Interviewer: The nanobody covers a patch of a UspA domain-containing protein from Nocardia: a helical surface, the strand beside it and a nearby loop. Here are the sequences.

Target: MGYQRIVVGTNGSESAQIAVAVAGELAAALDLDVTALSVWKEGGRKAGTDPAWADELTAAAAEILTAAGATRIHRSELPGTPGTVLLEVAASEPGTLLIIGGGSLGSSKARLLGSTANHVSHHSESDVVFTHKIPKRWTTVGLTTDGSDSSITAVRRGYDVAAALGARPFLVTAAKTDDAGAVTLAEVEGRADVADPDLFGHDVLTGVPAAEAICNAAWKYDLVVIGNRGMSGPARLLGSVANKVTHDIDTNLLLVNTTHP

Starting nanobody: QVQLVESGGGSVQPGESLRLSCQASGRISNLVAMAWYRQAPGKQRELVARITRDGFIKYGDSAWGRFTISRDNTRNTVYLQMTSLNVEDTAVYYCNGLSISDGRTVEVIQYWGRGTQVTVSS

Predicted complex (target, then binder):
Amino acid sequence: MGYQRIVVGTNGSESAQIAVAVAGELAAALDLDVTALSVWKEGGRKAGTDPAWADELTAAAAEILTAAGATRIHRSELPGTPGTVLLEVAASEPGTLLIIGGGSLGSSKARLLGSTANHVSHHSESDVVFTHKIPKRWTTVGLTTDGSDSSITAVRRGYDVAAALGARPFLVTAAKTDDAGAVTLAEVEGRADVADPDLFGHDVLTGVPAAEAICNAAWKYDLVVIGNRGMSGPARLLGSVANKVTHDIDTNLLLVNTTHP
Amino acid sequence: QVQLVESGGGSVQPGESLRLSCQASGRISNLVAMAWYRQAPGKQRELVARITRDGFIKYGDSAWGRFTISRDNTRNTVYLQMTSLNVEDTAVYYCNGLSISDGRTVEVIQYWGRGTQVTVSS
Repeated sequence: MGYQRIVVGTNGSESAQIAVAVAGELAAALDLDVTALSVWKEGGRKAGTDPAWADELTAAAAEILTAAGATRIHRSELPGTPGTVLLEVAASEPGTLLIIGGGSLGSSKARLLGSTANHVSHHSESDVVFTHKIPKRWTTVGLTTDGSDSSITAVRRGYDVAAALGARPFLVTAAKTDDAGAVTLAEVEGRADVADPDLFGHDVLTGVPAAEAICNAAWKYDLVVIGNRGMSGPARLLGSVANKVTHDIDTNLLLVNTTHP
Repeated sequence: QVQLVESGGGSVQPGESLRLSCQASGRISNLVAMAWYRQAPGKQRELVARITRDGFIKYGDSAWGRFTISRDNTRNTVYLQMTSLNVEDTAVYYCNGLSISDGRTVEVIQYWGRGTQVTVSS
């Protein structure tokens, strides 16, 4: 099923402005409604957040979304804890694509993924884009796969996003050898059931563990797509590769929730 | 209302440059972005470049690497500097303005100029 709407979170940071711009471009490409959501805290005038602050942020976001090409724009300002409110809003409608900033780049001790984004990555039932840059053009999308059925679900959703953006989709796998990787990608290409599988590029990554390999390849792609993998049972456990990629990657990331059929 | 007036079009030879201007007037306080589009004969109108009030720039595929958009806020004017022109750049170039409504559901309002002809021929 395709996405039905976009929700983008904004707190006014540089990271959030990137998220809003990317959300507007995705809304235009996918022809979707987009809601700019700002979350403010009770008693927030002392803490620097209040309803007026949130209103100013969503007004500024609407300008960015418009310039990026979105045409159906909504503004929402809600009290609460940012991660919790974002998750509740995203879950309130099926087919929501949630978009948030991926955090600031820094030293090896600095968080690359903010506390809100980290919370969302572990708890979202919706697909989530974590943003890191505004591409000048959407040229390439890396669709990561290990050949599993859940990863093929992520490939299909990522293919549709790549097609909407006019970007070339690449099947990307981490493997011990080039030959093993090529076999995996050929099998995935045959099973993907996408409109034009001949468009797939192939990228076999070797020599390091999967998460590191994917993050090292990030410079090739304007967006990397990865499944959250195996979140079964009562706890939503993000797979170890997906978790490391979400924390470390230096390009836009679509994390696909593959725990629902 | 917003009025958009283009100027600077004309005929040039391949490899030459042109600079287009678009001046906005009227209720311009609500303009959040201005852009250049173009339409060649028999083709659909396409985005060339857009610039926001805050200076964010988006280029269309046709403009990549050859055209530059800029804004003069004191004159309410947006420019398109076109370099290395070729025959495929022949089109009517339109100025576009985007404004937004107040409220929780945001309406996008577009304004269009009458266009200026650019012709590239030997």

How does it sit there?

Designer: All structures and effects here are predictions, with no binding measurements behind them. Numbering is sequential along each chain, not an antibody scheme. The binder's CDR3 pairs backbone to backbone with target I73 and R75, while side chains from the CDR loops cover the helix around E63, T66 and A67. Binder K58 forms a salt bridge with target E25, and framework W64 rests against target K136 and R137.

Interviewer: Each design is compared with the running best, initially this one. What do the binder mutations F56->V and I109->L do together?

Designer: They leave predicted binding about the same. Neither position 56 in CDR2 nor 109 in CDR3 holds a steady target contact before or after, which may explain the indifference. The starting design stays.

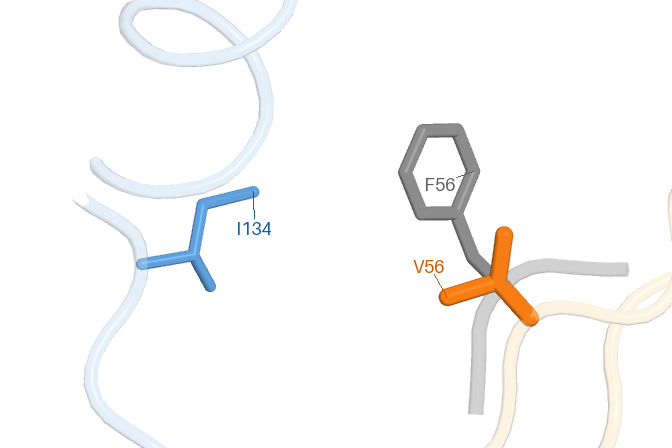
F56->V near target I134, with the old side chain gray, the new one orange and target residues blue. Throughout, dashed lines are the polar contacts of just the one model drawn; the text counts only contacts that most of the models share.

Interviewer: What about N30->D in CDR1 with V108->I in CDR3?

Designer: The pair is predicted to improve binding and becomes the running best. Position 30 has no steady contact either way, while the larger I108 keeps target T66 and adds T71. Elsewhere, binder F56 meets target I134 and T105 hydrogen-bonds to target H74. Binder D102 replaces G103 in bonding to target R75, and V32 loses target T66. Neither mutation can take the credit alone.

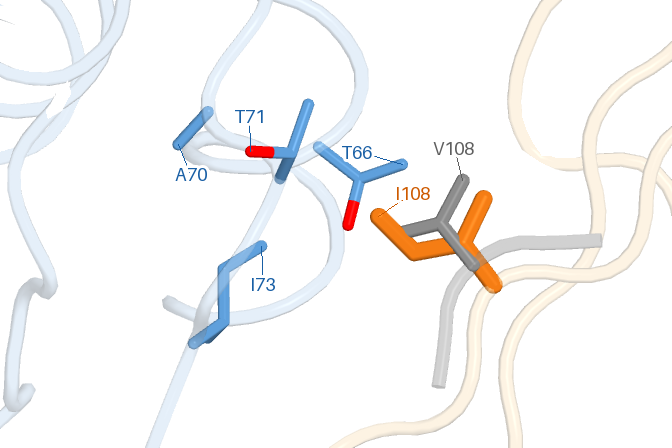
V108->I beside target T66, A70, T71 and I73.

Interviewer: And K58->R in CDR2?

Designer: The modelled interaction is essentially unchanged. Arginine keeps the salt bridge to target E25 and gains hydrogen bonds to the backbone of P135 and K136, but loses lysine's snug contact with E25. Either positive side chain seems to serve, and K58 stays.

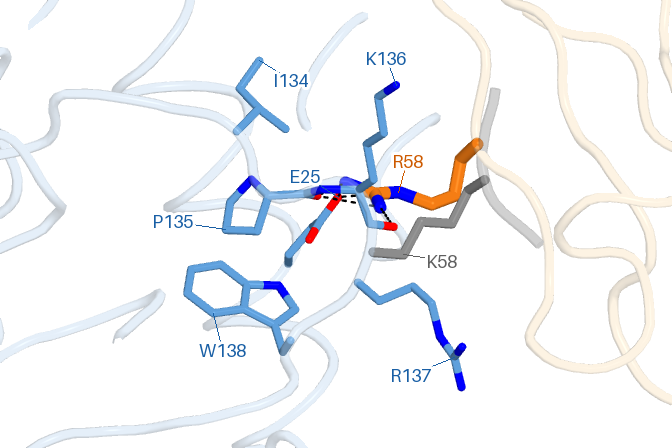
K58->R with target E25 and the loop from I134 to W138.

Interviewer: How does I100->P in CDR3 fare?

Designer: It is favored by the calculation and carried forward. Isoleucine lay against target A62, E63 and T66, and proline keeps E63 and T66. Binder V32 now touches target T66 and A67, and Y59 pairs its backbone with target K136. Binder R50 eases off target A67, and the D102 and T105 hydrogen bonds go. Proline's compact, rigid ring may help the loops settle against the helix.

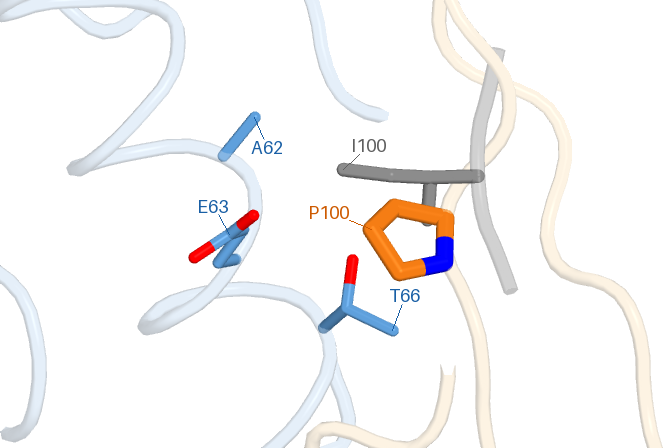
I100->P against target A62, E63 and T66.

Interviewer: What happens with R50->E and Y59->F, both in CDR2?

Designer: They are strongly disfavored, and the model cannot place the binder reliably. R50 only grazed target A67, A68 and G69, while Y59 leaned on target K136 and bonded to its backbone. Phenylalanine could keep that backbone bond, so the charge reversal is a suspect, but the effects cannot be separated. Both are dropped.

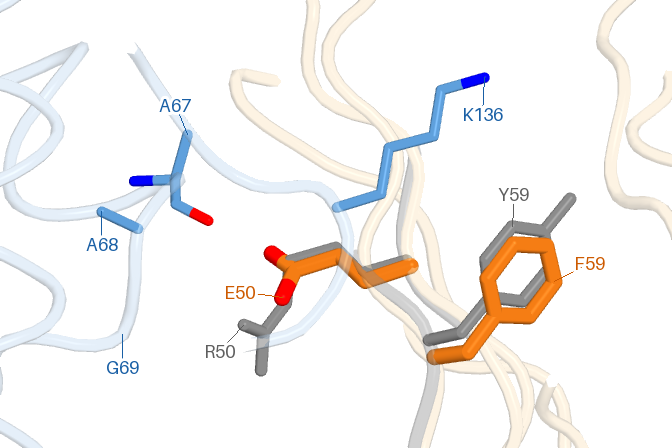
R50->E and Y59->F laid onto the earlier design's pose, near target A67, A68, G69 and K136.

Interviewer: What does G103->D do in CDR3?

Designer: It is predicted to impair binding severely, leaving no trustworthy binding geometry. In the running best, the backbone of G103 hydrogen-bonds to target R75. An aspartate might seem a good partner for that arginine, but glycine can adopt backbone angles that other residues resist, and this turn may need them. G103 stays.

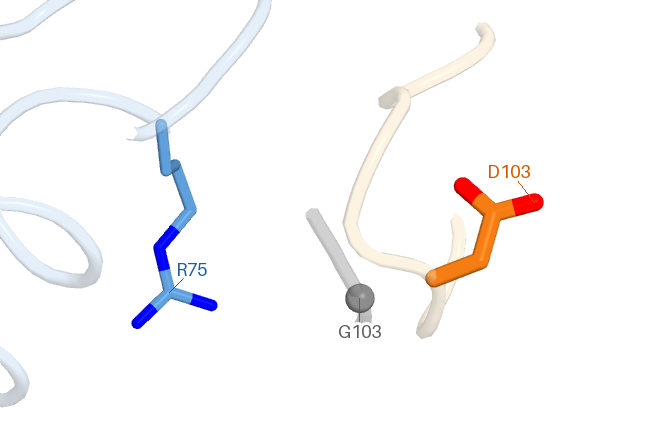
G103->D beside target R75.

Interviewer: And G103->A together with its neighbor R104->T?

Designer: The modelled interaction gets far weaker, and the binder's placement becomes uncertain. R104 formed salt bridges with target D55 and E77 and paired its backbone with R75, despite their like charges. Threonine cannot make those bridges, and alanine may strain the turn. Either could be responsible, and neither is kept.

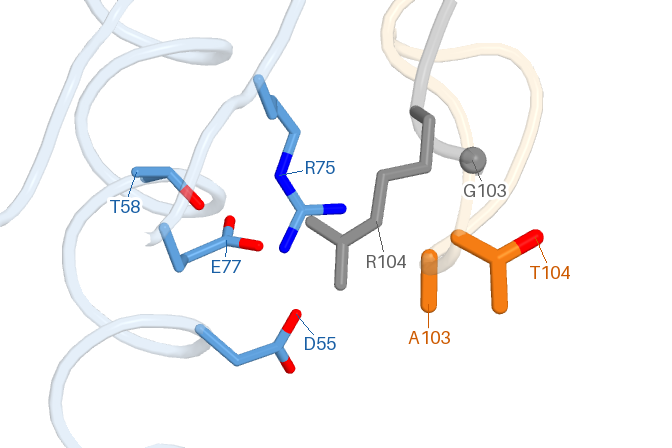
G103->A and R104->T laid onto the earlier design's pose, near target D55, T58, R75 and E77.

Interviewer: How about V32->R in CDR1?

Designer: The calculation disfavors it heavily and finds no dependable pose. Valine nestles against target E63, T66 and A67. Arginine could in principle pair with E63, but it is probably too long and polar for such a close fit. Valine remains.

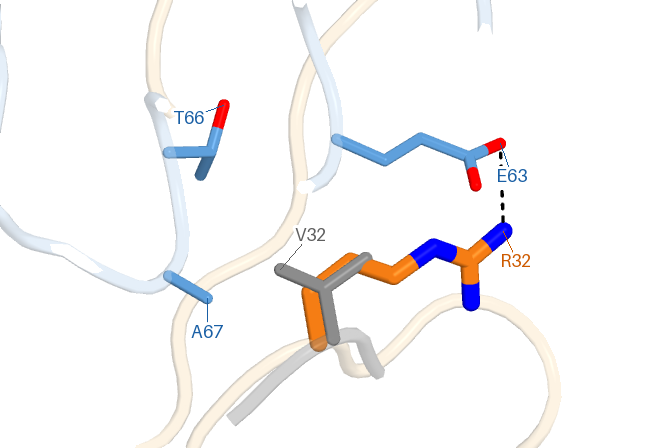
V32->R facing target E63, T66 and A67.

Interviewer: What comes of I108->V, which restores the original CDR3 residue?

Designer: Predicted binding improves, making this the running best. Valine touches target T66 and T71 just as isoleucine did, so the contacts do not explain the gain. It casts doubt on isoleucine's part in the earlier paired improvement, though P100 has arrived since. D30 and P100 are now the only departures from the start.

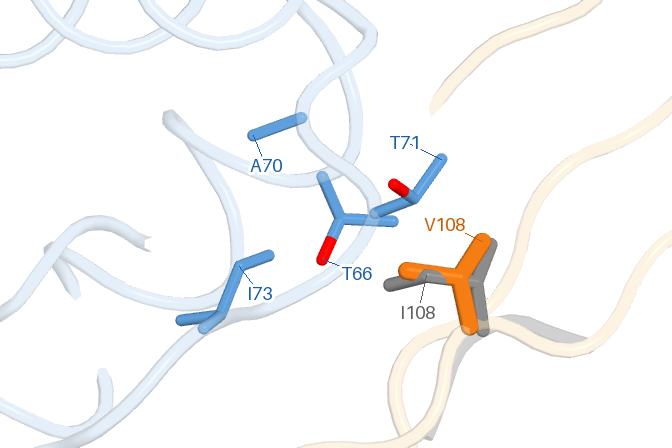
I108->V beside target T66, A70, T71 and I73.

Interviewer: What is the effect of T52->R in CDR2?

Designer: The modelled interaction gets weaker. Both residues contact target A67, and binder F56 even gains a contact with target K136, so no lost contact accounts for it. A long, charged side chain may simply be a poorer neighbor for alanine's methyl group. T52 is retained.

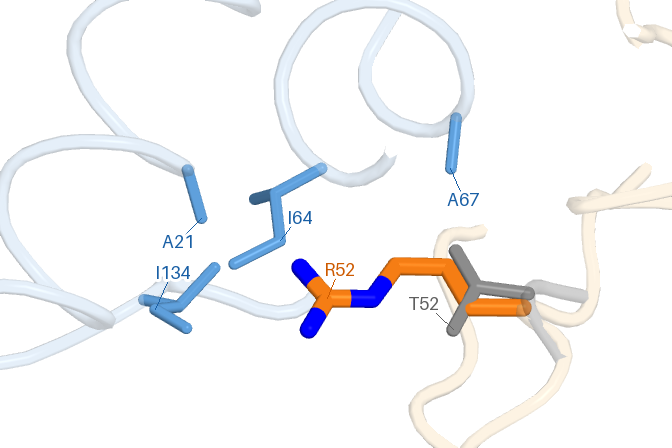
T52->R near target A21, I64, A67 and I134.

Interviewer: And V108->L in CDR3?

Designer: That is strongly disfavored, with no convincing placement of the binder. Valine sat against target T66 and T71. Valine and isoleucine both branch right next to the backbone, which suits a strand, whereas leucine branches farther out. Shape may therefore matter more here than hydrophobicity alone. V108 stays.

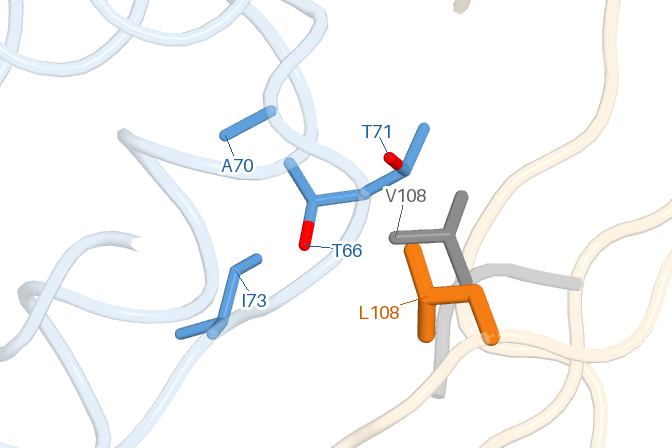
V108->L beside target T66, A70, T71 and I73.

Interviewer: What does F56->W do in CDR2?

Designer: It is predicted to improve binding and becomes the running best. Phenylalanine touched only target I134, while tryptophan also reaches Q17, A21 and I64. Binder Y59 gains close contact with target K136 too. The larger ring appears to cover a mostly nonpolar patch that smaller residues hardly use, which would fit the earlier design with valine here making no difference.

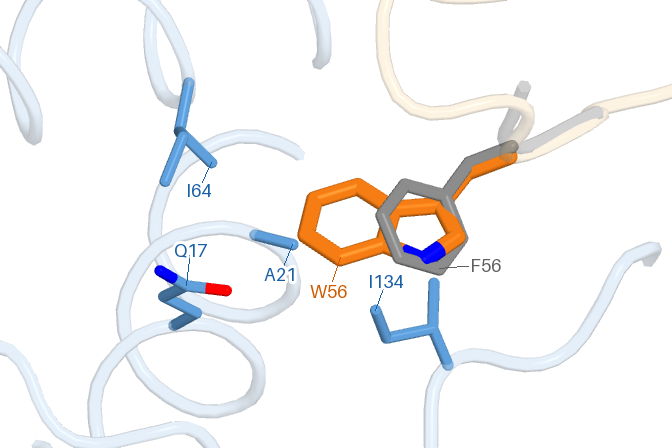
F56->W among target Q17, A21, I64 and I134.

Interviewer: How does R104->D in CDR3 fare?

Designer: Predicted binding is greatly impaired, and the model settles on no reliable arrangement. Aspartate would remove the like-charge pairing with target R75, but it gives up arginine's salt bridges and brings negative charge toward target D55 and E77. Those acids seem to matter more, consistent with the design containing T104. R104 is kept.

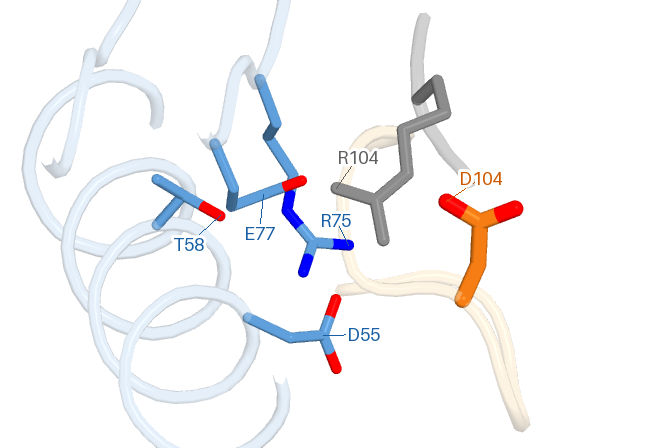
R104->D laid onto the earlier design's pose, near target D55, T58, R75 and E77.

Interviewer: What about I57->S in CDR2?

Designer: It is disfavored by the calculation. Isoleucine only brushes target P135 and K136, and serine brushes just K136. The larger change is next door, where binder W56 loses target Q17, A21 and I64. I57 probably helps hold the tryptophan in position, and it stays.

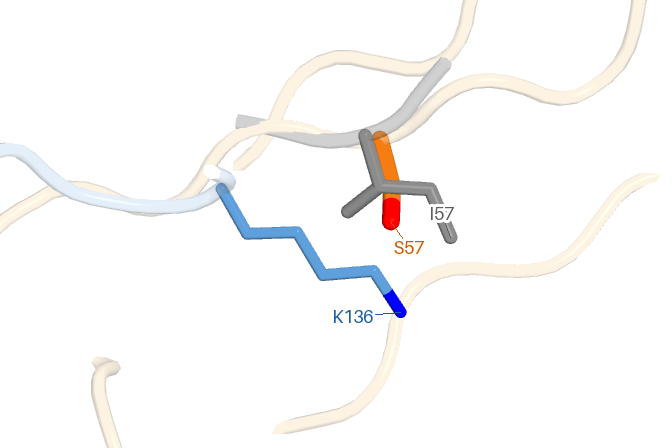
I57->S near target K136.

Interviewer: And V108->L, now with W56 in place?

Designer: Again the modelled interaction gets much weaker, without a credible pose. Valine's fit against target T66 and T71 is given up, and the tryptophan does not compensate. Leucine seems to suit this spot poorly in either background, so valine remains.

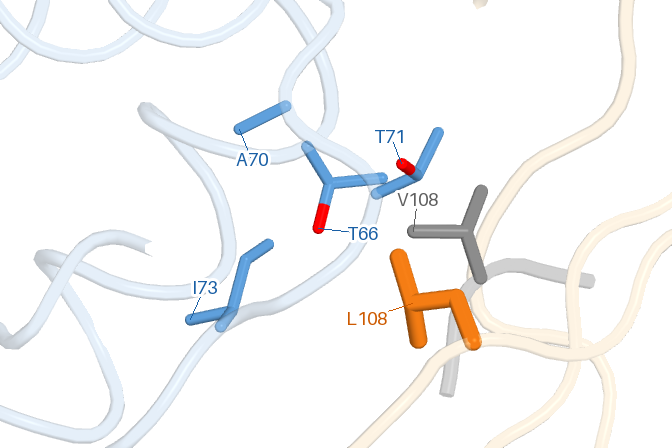
V108->L with target T66, A70, T71 and I73.

Interviewer: What happens with P100->R in CDR3?

Designer: It is predicted to impair binding sharply. Arginine keeps proline's contacts with target E63 and T66 and adds A62, but binder L98 loses target T66. Isoleucine also reached A62 and fared less well than proline, so extra reach seems to bring no reward. A long, flexible side chain may unsettle the loop. P100 is kept.

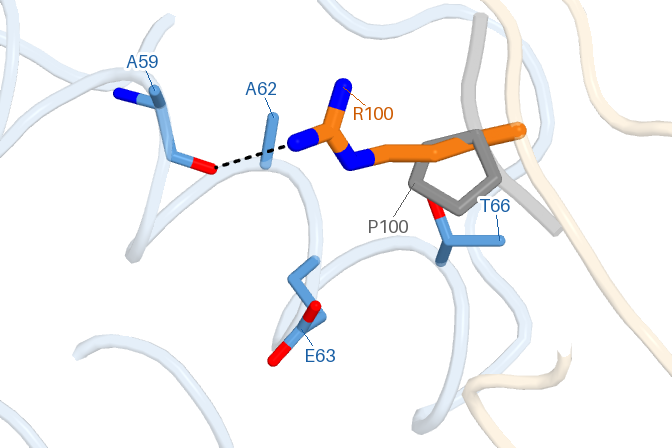
P100->R near target A59, A62, E63 and T66.

Interviewer: Which design is best overall?

Designer: The one carrying N30->D, F56->W and I100->P. The calculation favors it by a wide margin over the start and is confident in its interface, although the contribution of D30 is never isolated.

Its sequence is: QVQLVESGGGSVQPGESLRLSCQASGRISDLVAMAWYRQAPGKQRELVARITRDGWIKYGDSAWGRFTISRDNTRNTVYLQMTSLNVEDTAVYYCNGLSPSDGRTVEVIQYWGRGTQVTVSS

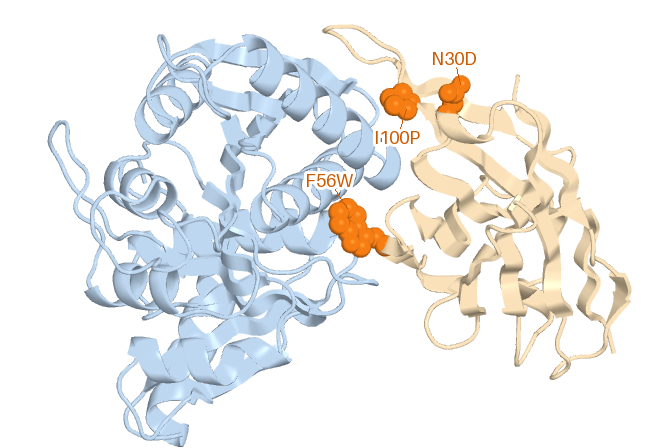
The final complex, with the target pale blue, the binder pale orange and side chains that differ from the start as orange spheres.

Interviewer: So what does this target want from a binder?

Designer: The predictions favor compact side chains against the target helix at E63, T66 and A67: binder V32, T52 and P100, with V108 beside target T66 and T71. They favor a large aromatic at binder 56, covering target Q17, A21, I64 and I134, apparently supported by I57.

Along the target strand, the favored designs keep the backbone bonds from binder G103, R104 and V106. Their charges also complement the target: binder R104 with D55 and E77, R53 with E63, lysine or arginine at 58 with E25, and D61 with R137. Binder Y59 and W64 hold the target loop around K136.

The predictions argue against arginine at binder 32, 52 or 100, leucine at 108, serine at 57, aspartate at 103 or 104, and the pairs E50 with F59 and A103 with T104. Added bulk is favored at the patch beside position 56, while the helix face seems best met by small residues that fit closely.